# Mutating a minibinder against a PilZ domain protein

The target, a PilZ domain-containing protein from Oceanospirillaceae: MVSNPVNQREHPRFQPRQTISCQDLDGRISGRVMNLSESGFMLMSNAPSDVNESLIFRLELPLTPPHQITITSETIWCQKSSYSDEYGIGIQITQIDDLAYAALRRFLGDTNQATAA

The starting binder, 93 residues long: NEEEEEEEILEEIRERLKELLGDKMEIVDMYFEDEETISIKLRNRKTGEIIDFAFDLENHYMYGPDAKDEEIGKLNFRVMEIIYEVYLRRKAQ

The predicted pose of the binder on its target:
Amino acid sequence: MVSNPVNQREHPRFQPRQTISCQDLDGRISGRVMNLSESGFMLMSNAPSDVNESLIFRLELPLTPPHQITITSETIWCQKSSYSDEYGIGIQITQIDDLAYAALRRFLGDTNQATAA
Amino acid sequence: NEEEEEEEILEEIRERLKELLGDKMEIVDMYFEDEETISIKLRNRKTGEIIDFAFDLENHYMYGPDAKDEEIGKLNFRVMEIIYEVYLRRKAQ
């Protein structure tokens, strides 16, 4: 079967991109979300997080109107940037209530059309 | 001109990504989708699986596979860092 390659992307990226800010409840970890899915995200942070650390994060989703969600998470990996004093942190979402999940799903439907795996 | 500048940026990114990727992944395609977005396709040499992602240089955002997986997430982080560093350095001149 000839594969149906999606090697040619639809011309427009469907909407303006906006920064997603993120911080834990204690304010120790703050930064910007660099990749987001239903199950996790990548954070660029000024502070490290230990692998397996459980944290509660507030994410500011750029919806209309903007919508803050709170999630419980576990740190899967943490890696210092090669180019700055920041850290890349891979985070798994472990708890999220129904309203926050609906907001997350709405955001992902609006902004991640080009992220097919 | 701008097309030549973009090709120089992509060539430098390609060289640095080849060092990072080694024998595990190959670059199948890489191009500017627009002035501030670079699209990339990588193939796992063992499995043939394609990882397709794009980097939004203005917002430091990656469209692509779920970043929570340790192996894939760490790789994506390094790829993104290389792209951003090369782009910013060359655009600052």
């Amino acid at each position: 079967m000839v594969s149906n390659p999606v090697n040619q992307r639809e011309h427009p990226r469907f909407q303006p991109r906006q920064t997603i800010s993120c911080q834990d409840l204690d304010g120790r970890i703050s930064g910007r979300v660099m990749n987001l899915s239903e199950s996790g995200f990548m954070l660029m942070s000024n502070a490290p997080s230990d692998v397996n650390e459980s944290l509660i994060f507030r994410l500011e989703l750029p919806l209309t109107p903007p919508h803050q969600i709170t999630i419980t998470s576990e740190t899967i990996w943490c890696q210092k940037s090669s180019y700055s004093d920041e850290y890349g942190i891979g985070i798994q979402i472990t708890q999220i209530d129904d309203l926050a999940y609906a907001a997350l799903r709405r955001f992902l439907g609006d902004t991640n059309q080009a992220t097919a795996a | 001109n701008e097309e030549e500048e973009e090709e120089e940026i992509l060539e430098e990114i390609r060289e640095r990504l080849k060092e990072l990727l080694g024998d595990k992944m190959e670059i199948v395609d890489m191009y500017f989708e627009d002035e501030e977005t670079i699209s990339i396709k990588l193939r796992n040499r063992k499995t043939g699986e394609i990882i397709d992602f794009a980097f939004d240089l203005e917002n430091h955002y990656m469209y692509g596979p779920d970043a929570k997986d340790e192996e894939i997430g760490k790789l994506n982080f390094r790829v993104m860092e290389i792209i951003y560093e090369v782009y910013l350095r060359r655009k600052a001149q």

The binder's fourth strand paired with the target's backbone at Met34, while its second helix lay across target Met42, Met44 and Trp77. Acidic binder residues met target Arg9, Arg13 and Arg17. All structures and effects on binding were computed, not measured.

## 1. Lys41Gln/Glu70Ile/Phe77Glu/Arg78Lys

In the second helix, Phe77 packed against target Met42, Met44 and Trp77, Glu70 touched that tryptophan, and Arg78 hydrogen-bonded to target Lys80 and Ser82. Lys41 grazed the target's N-terminus.

The binder's predicted grip was greatly loosened, and no reliable pose emerged. Burying a carboxylate in place of Phe77 was the likeliest cause.

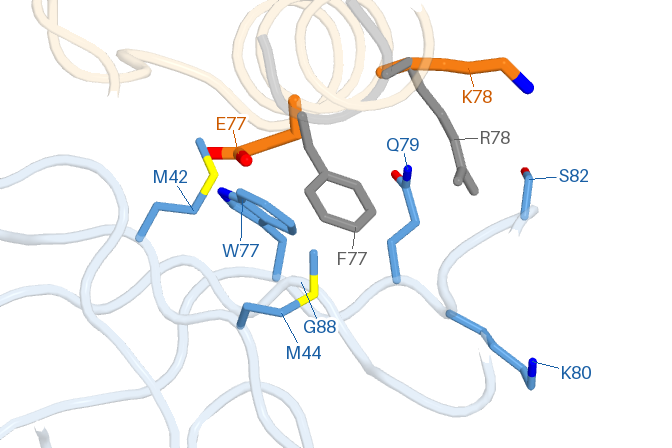
Phe77Glu/Arg78Lys on the earlier pose near target Met42, Met44 and Trp77, with old side chains gray, new ones orange and target residues blue. Dashes in these pictures mark polar contacts in a single prediction; the text goes by what most predictions agree on, which may be fewer bonds.

## 2. Asp34Tyr/Lys68Tyr/Phe77Glu/Glu81Asp

Besides Phe77, this mutant replaced Asp34, salt-bridged to target Arg17; Lys68, resting on target Ser39 and Gln92; and Glu81, hydrogen-bonded to target Ser81 and Ser82.

These mutations were expected to weaken the complex severely. The binder again could not be placed with confidence, and the shared Phe77Glu was the main suspect.

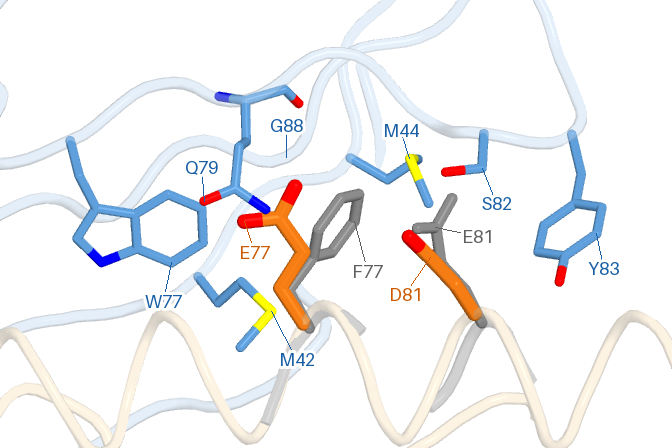
Phe77Glu/Glu81Asp on the earlier pose near target Met42, Trp77, Ser82 and Tyr83.

## 3. Arg16Asp/Lys41His/Asp52Thr/His60Ser

Arg16 hydrogen-bonded to target Tyr83, Asp52 paired with target Arg9, and Lys41 made only glancing contact. His60, in the fourth strand, met target Arg32 and Met34.

With these mutations, predicted binding was about the same, and the working design was retained. Ser60 preserved the histidine's contacts, including a hydrogen bond to target Arg32. The other three had no steady partners, suggesting that their old contacts were dispensable.

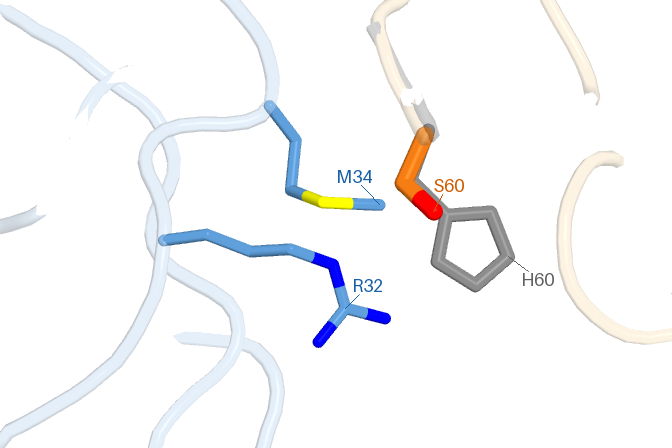
His60Ser beside target Arg32 and Met34.

## 4. Arg16Val/Tyr61Asn/Pro65Val/Lys74Ala

Tyr61, in the fourth strand, packed on target Met34 and Asn35 and hydrogen-bonded to the backbone of target Leu36. Lys74 lay on target Trp77 and Gln79, Pro65 brushed target Asn35, and Arg16 reached target Tyr83.

The modelled grip was loosened. Asn61 scarcely reached the target, Ala74 lost target Gln79, and Val16 had no partner. Smaller side chains probably gave up more than Val65's new backbone bond to target Asn35 repaid.

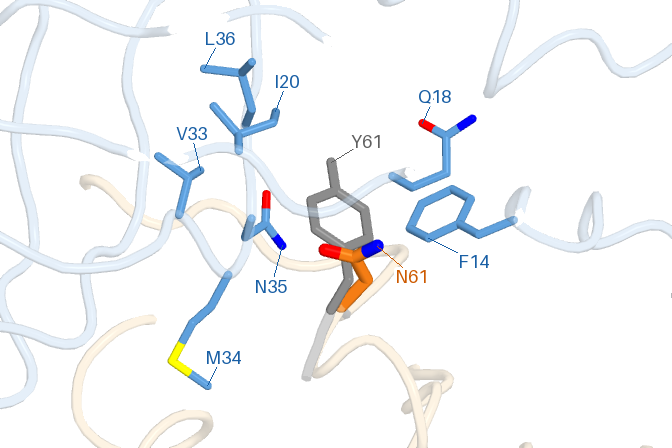
Tyr61Asn near target Met34, Asn35 and Leu36.

## 5. Tyr61His/Lys74Arg/Phe77Trp/Glu81Gln

This mutant altered Tyr61, at the target's Met34–Leu36 strand, and three helix residues covering target Trp77, Gln79 and Ser81.

A much weaker complex was predicted. The new tryptophan and glutamine kept their predecessors' contacts, but His61 lost the bond to target Leu36, and Arg74 left target Gln79. Those losses, or crowding by the larger ring at 77, may have been responsible.

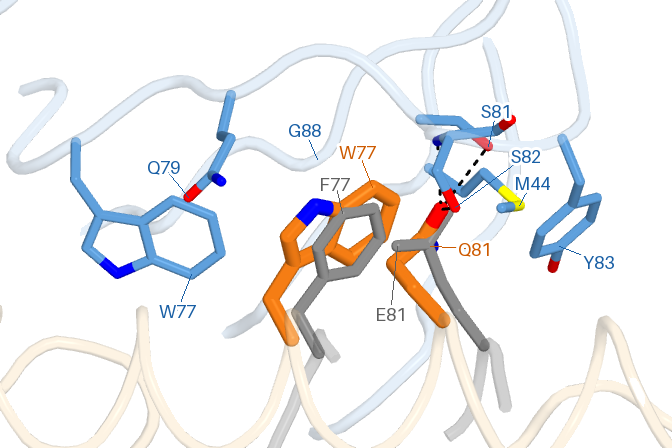
Phe77Trp/Glu81Gln near target Met44, Trp77, Ser81 and Tyr83.

## 6. Gly73Leu/Met80Glu

Both positions lay in the second helix, Gly73 just touching target Met42 and Trp77, and Met80 packing on target Met34.

The mutant was predicted to bind far worse. Leu73 reached target Trp77, but binder Ala67 lost its contacts with target Asn35 and Met42. The leucine may have wedged the surfaces apart, while Glu80 put a charge against a methionine.

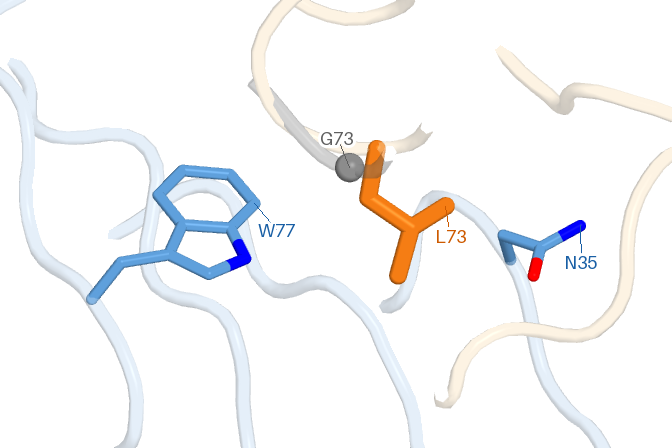
Gly73Leu near target Asn35 and Trp77.

## 7. Thr37Val/Lys68Leu

Thr37, in the second strand, hydrogen-bonded to target Arg17. Lys68, in a loop, packed on target Ser39 and Gln92.

The predicted grip was tightened, and this mutant became the working design. Leu68 kept the same partners, while Val37 only grazed target Arg13. Binder Tyr61 gained contact with target Phe14, although several hydrogen bonds disappeared. Leucine may have supplied lysine's packing without the cost of shielding a charge, but neither mutation was tested alone.

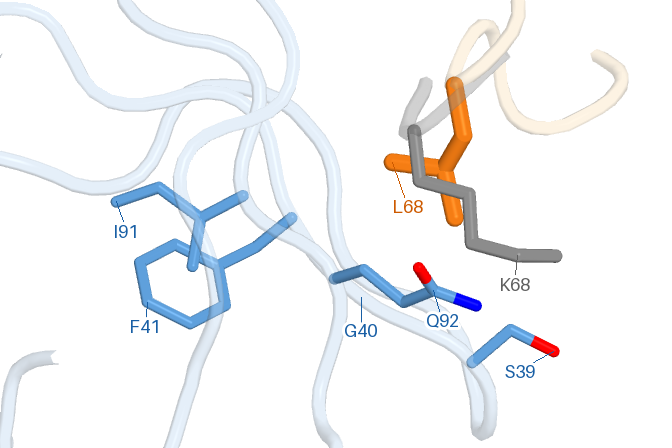
Lys68Leu near target Ser39, Ile91 and Gln92.

## 8. His60Phe/Asp69His/Met80Trp/Glu85Ile

Met80 packed on target Met34 and Met42, and Glu85 on target Tyr83. His60 lightly touched target Arg32 and Met34, as Asp69 did target Trp77.

The complex was expected to be far weaker, and no dependable pose was found. Two bulky rings near target Met34 may have overfilled the space.

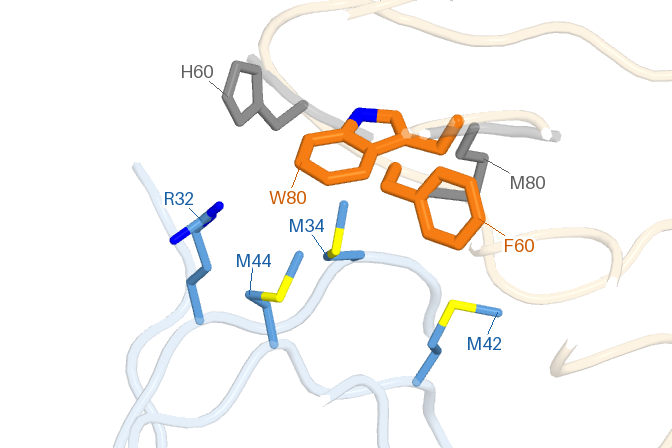
His60Phe/Met80Trp on the earlier pose near target Arg32, Met34 and Met42.

## 9. Asn59Gln/Glu70Pro/Ile72Val/Met80Thr

Asn59, in a loop, barely reached target Pro16. In the second helix, Glu70 lay on target Trp77, Met80 met target Met34 and Met42, and Ile72 had no steady contact.

With these mutations the binder was predicted to bind better, and all four entered the working design. The longer Gln59 hydrogen-bonded to the backbone of target Phe14 and Pro16 and packed on target Phe14, Arg17 and Gln18. Pro70, suited to the start of a helix, added target Ile76. Thr80 kept target Met34, and Val72 still had no partner. The extra packing probably helped, though no single mutation could be credited.

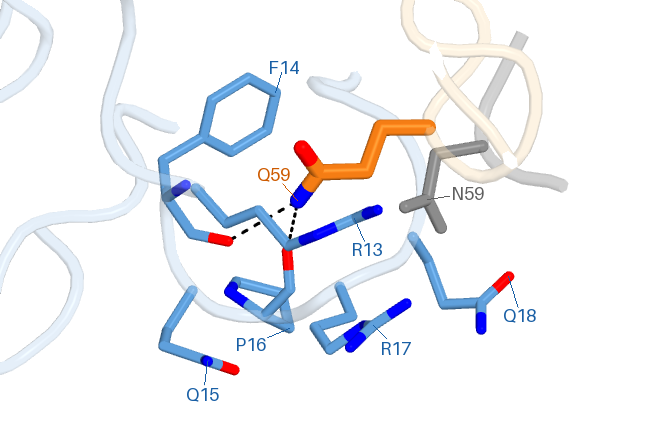
Asn59Gln beside target Phe14, Pro16, Arg17 and Gln18.

## 10. Arg16Tyr/Gln59Leu/Arg78Gln/Tyr84Phe

Gln59 bonded to the target's Phe14–Pro16 loop, and Arg78 to target Lys80 and Ser82. Arg16 and Tyr84 skimmed target Tyr83 and Met34, respectively.

The computed grip stayed about as it was, and the mutations were not kept. Leu59 preserved the packing, Phe84 settled on target Met34, and Tyr16 remained peripheral. The hydrogen bonds from 59 and 78 vanished, so they were apparently either minor or compensated for.

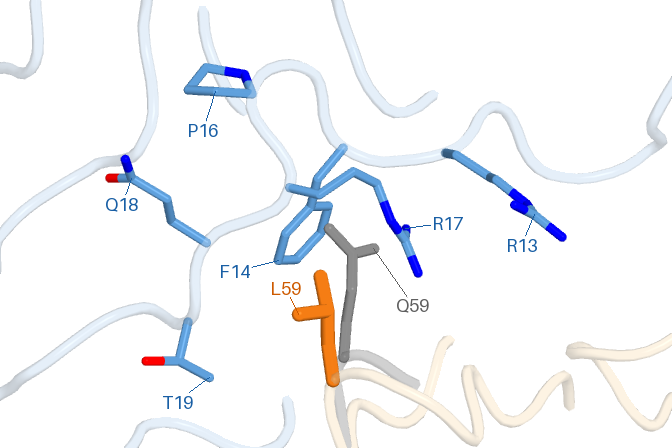
Gln59Leu beside target Phe14, Arg17 and Gln18.

## 11. Asp34Glu/Tyr61Ile

Asp34 now formed salt bridges with target Arg9 and Arg13. Tyr61 packed widely, including on target Phe14, Ile20 and Val33, and hydrogen-bonded to target Leu36 and Gln113.

The pair was expected to weaken the complex greatly. Ile61 retained only target Ile20, and Glu34 lost both salt bridges despite keeping its charge. A short, branched side chain probably could not fill the tyrosine's site.

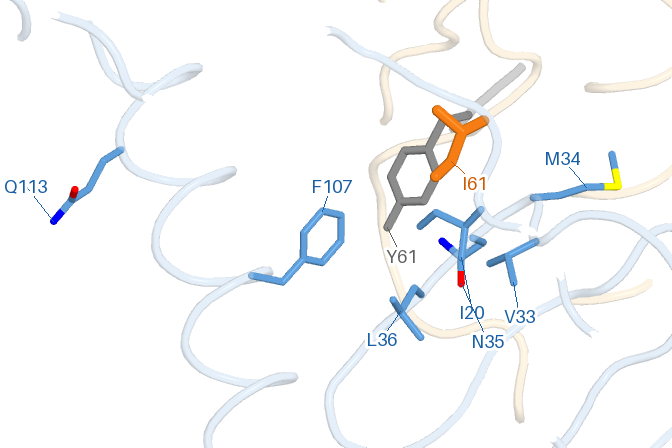
Tyr61Ile near target Ile20, Val33, Leu36 and Gln113.

## 12. Asp34Leu/Tyr61Phe

Here the arginine-binding aspartate lost its charge, and the tyrosine lost the hydroxyl suited to bonding with target Leu36.

Predicted binding was worse than for the working design. Phe61 still packed on target Val33, Met34 and Asn35 but made no hydrogen bonds, and Leu34 had no partner. The milder loss than in mutant 11 suggested that the ring helped, although position 34 also differed.

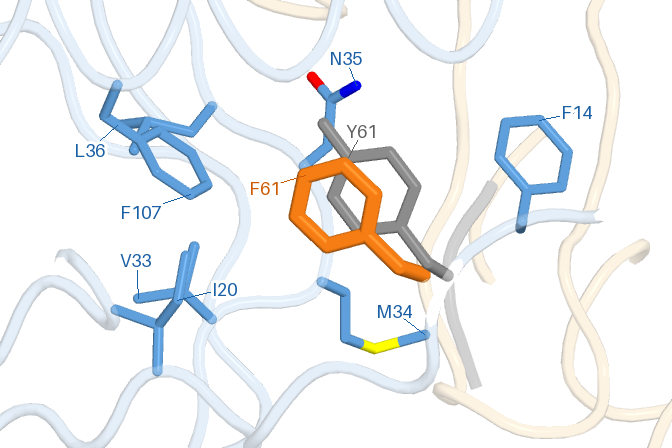
Tyr61Phe near target Val33, Met34, Asn35 and Leu36.

## 13. Tyr63Glu/Ile82Val

Tyr63, in the fourth strand, packed on target His11 and Gln113. Ile82 brushed target Tyr83.

The predicted grip was sharply loosened, and the binder shifted. Glu63 only grazed target Asn112, and binder Gln59 lost contacts with target Phe14 and Pro16. Since Val82 touched the target much as isoleucine had, removal of the ring was the likelier cause.

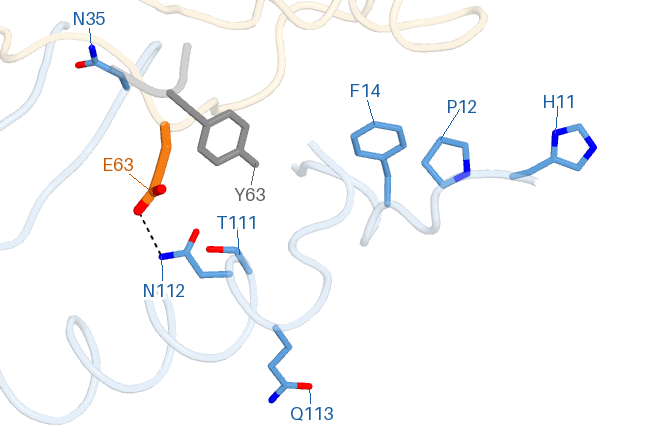
Tyr63Glu near target His11, Asn112 and Gln113.

## 14. Glu33Asn/Glu36Thr/Lys74Trp/Glu85Trp

Glu33 sat near the like-charged target Glu10, and Glu36 paired with target Arg13 and Arg17. Lys74 lay on target Trp77 and Gln79, and Glu85 on target Tyr83.

A weaker complex was expected. Trp85 gained a hydrogen bond to the backbone of target Tyr83, but the other three had no steady contacts. Losing the salt bridges and the lysine's packing probably outweighed any relief of repulsion.

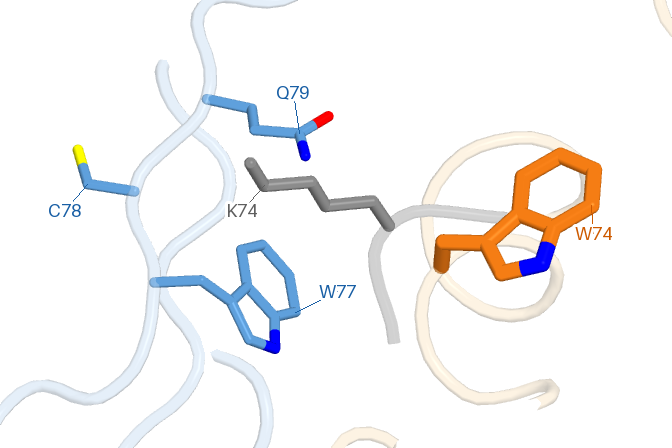
Lys74Trp near target Trp77, Cys78 and Gln79.

## 15. His60Arg/Leu68Ile

His60 lightly touched target Arg32 and its neighbours, while Leu68 packed on target Ser39 and Gln92.

The mutant was predicted to bind about equally well and was not adopted. Ile68 packed on target Gly40, Ile76 and Gln92, suggesting that either aliphatic side chain would serve. Arg60 lay against target Arg32 with no evident net penalty for the like charges.

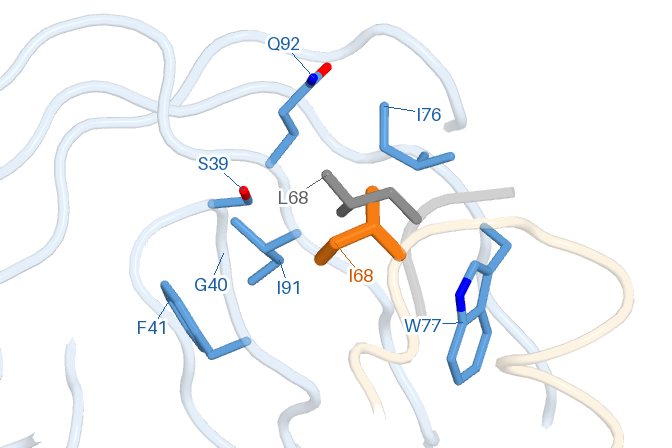
Leu68Ile near target Gly40, Ile76 and Gln92.

## 16. Asp56Ala/Tyr63Met/Lys74Glu/Phe77Glu

Phe77 and Lys74 covered the target surface around Trp77 and Gln79. Tyr63 met target His11 and Gln113, and Asp56 grazed target Arg13.

The modelled grip was greatly loosened, leaving no credible pose. As in mutants 1 and 2, a charge at 77 was the probable cause, perhaps compounded by the changes at 63 and 74.

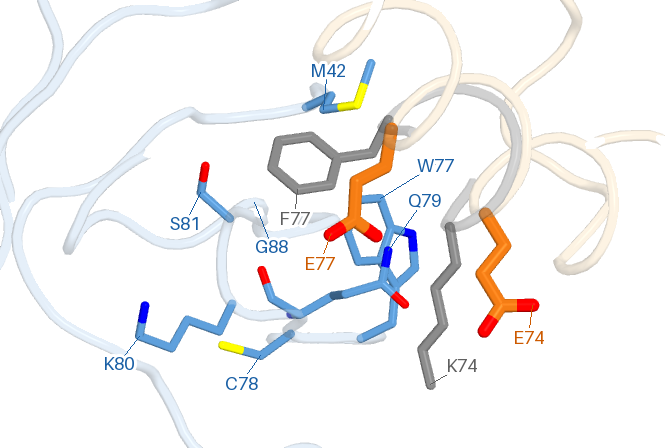
Lys74Glu/Phe77Glu on the earlier pose near target Met42, Trp77 and Gln79.

## What the target favored

The best design was mutant 9, which carried Thr37Val/Asn59Gln/Lys68Leu/Glu70Pro/Ile72Val/Met80Thr and had a confidently predicted interface.

Its sequence: NEEEEEEEILEEIRERLKELLGDKMEIVDMYFEDEEVISIKLRNRKTGEIIDFAFDLEQHYMYGPDALDPEVGKLNFRVTEIIYEVYLRRKAQ

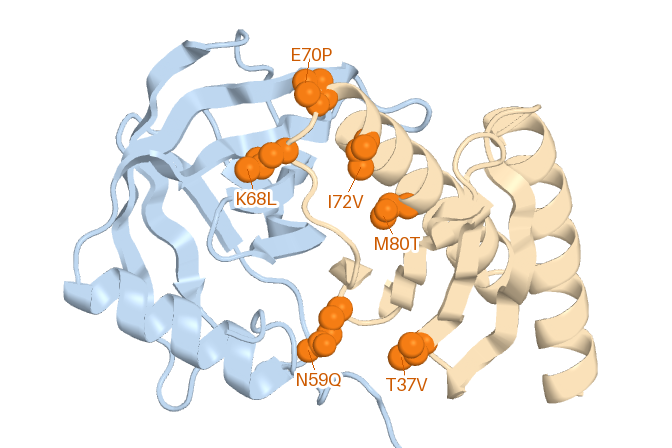
The final complex, with the target pale blue, the binder pale orange and side chains that differ from the start as orange spheres.

Because mutations always came in groups, each preference was an inference. The predictions favored two aromatic anchors on the binder: Phe77 against target Met42, Met44 and Trp77, and Tyr61 between target Phe14, Ile20 and the Val33–Leu36 strand, bonded to that strand's backbone. Binder Met62 paired with the same strand, supported by Tyr63 alongside and Lys74 on target Trp77 and Gln79.

Around this core, they favored binder Asp34 and Glu36 facing the target's arginines, leucine or isoleucine at 68, and glutamine or leucine at 59. Pro70 and Thr80 were accommodated, and position 60 tolerated serine or arginine. The changes to avoid were glutamate at 63, 77 or 80, added bulk at 73, 77 or 80, and any of the tested replacements for Tyr61.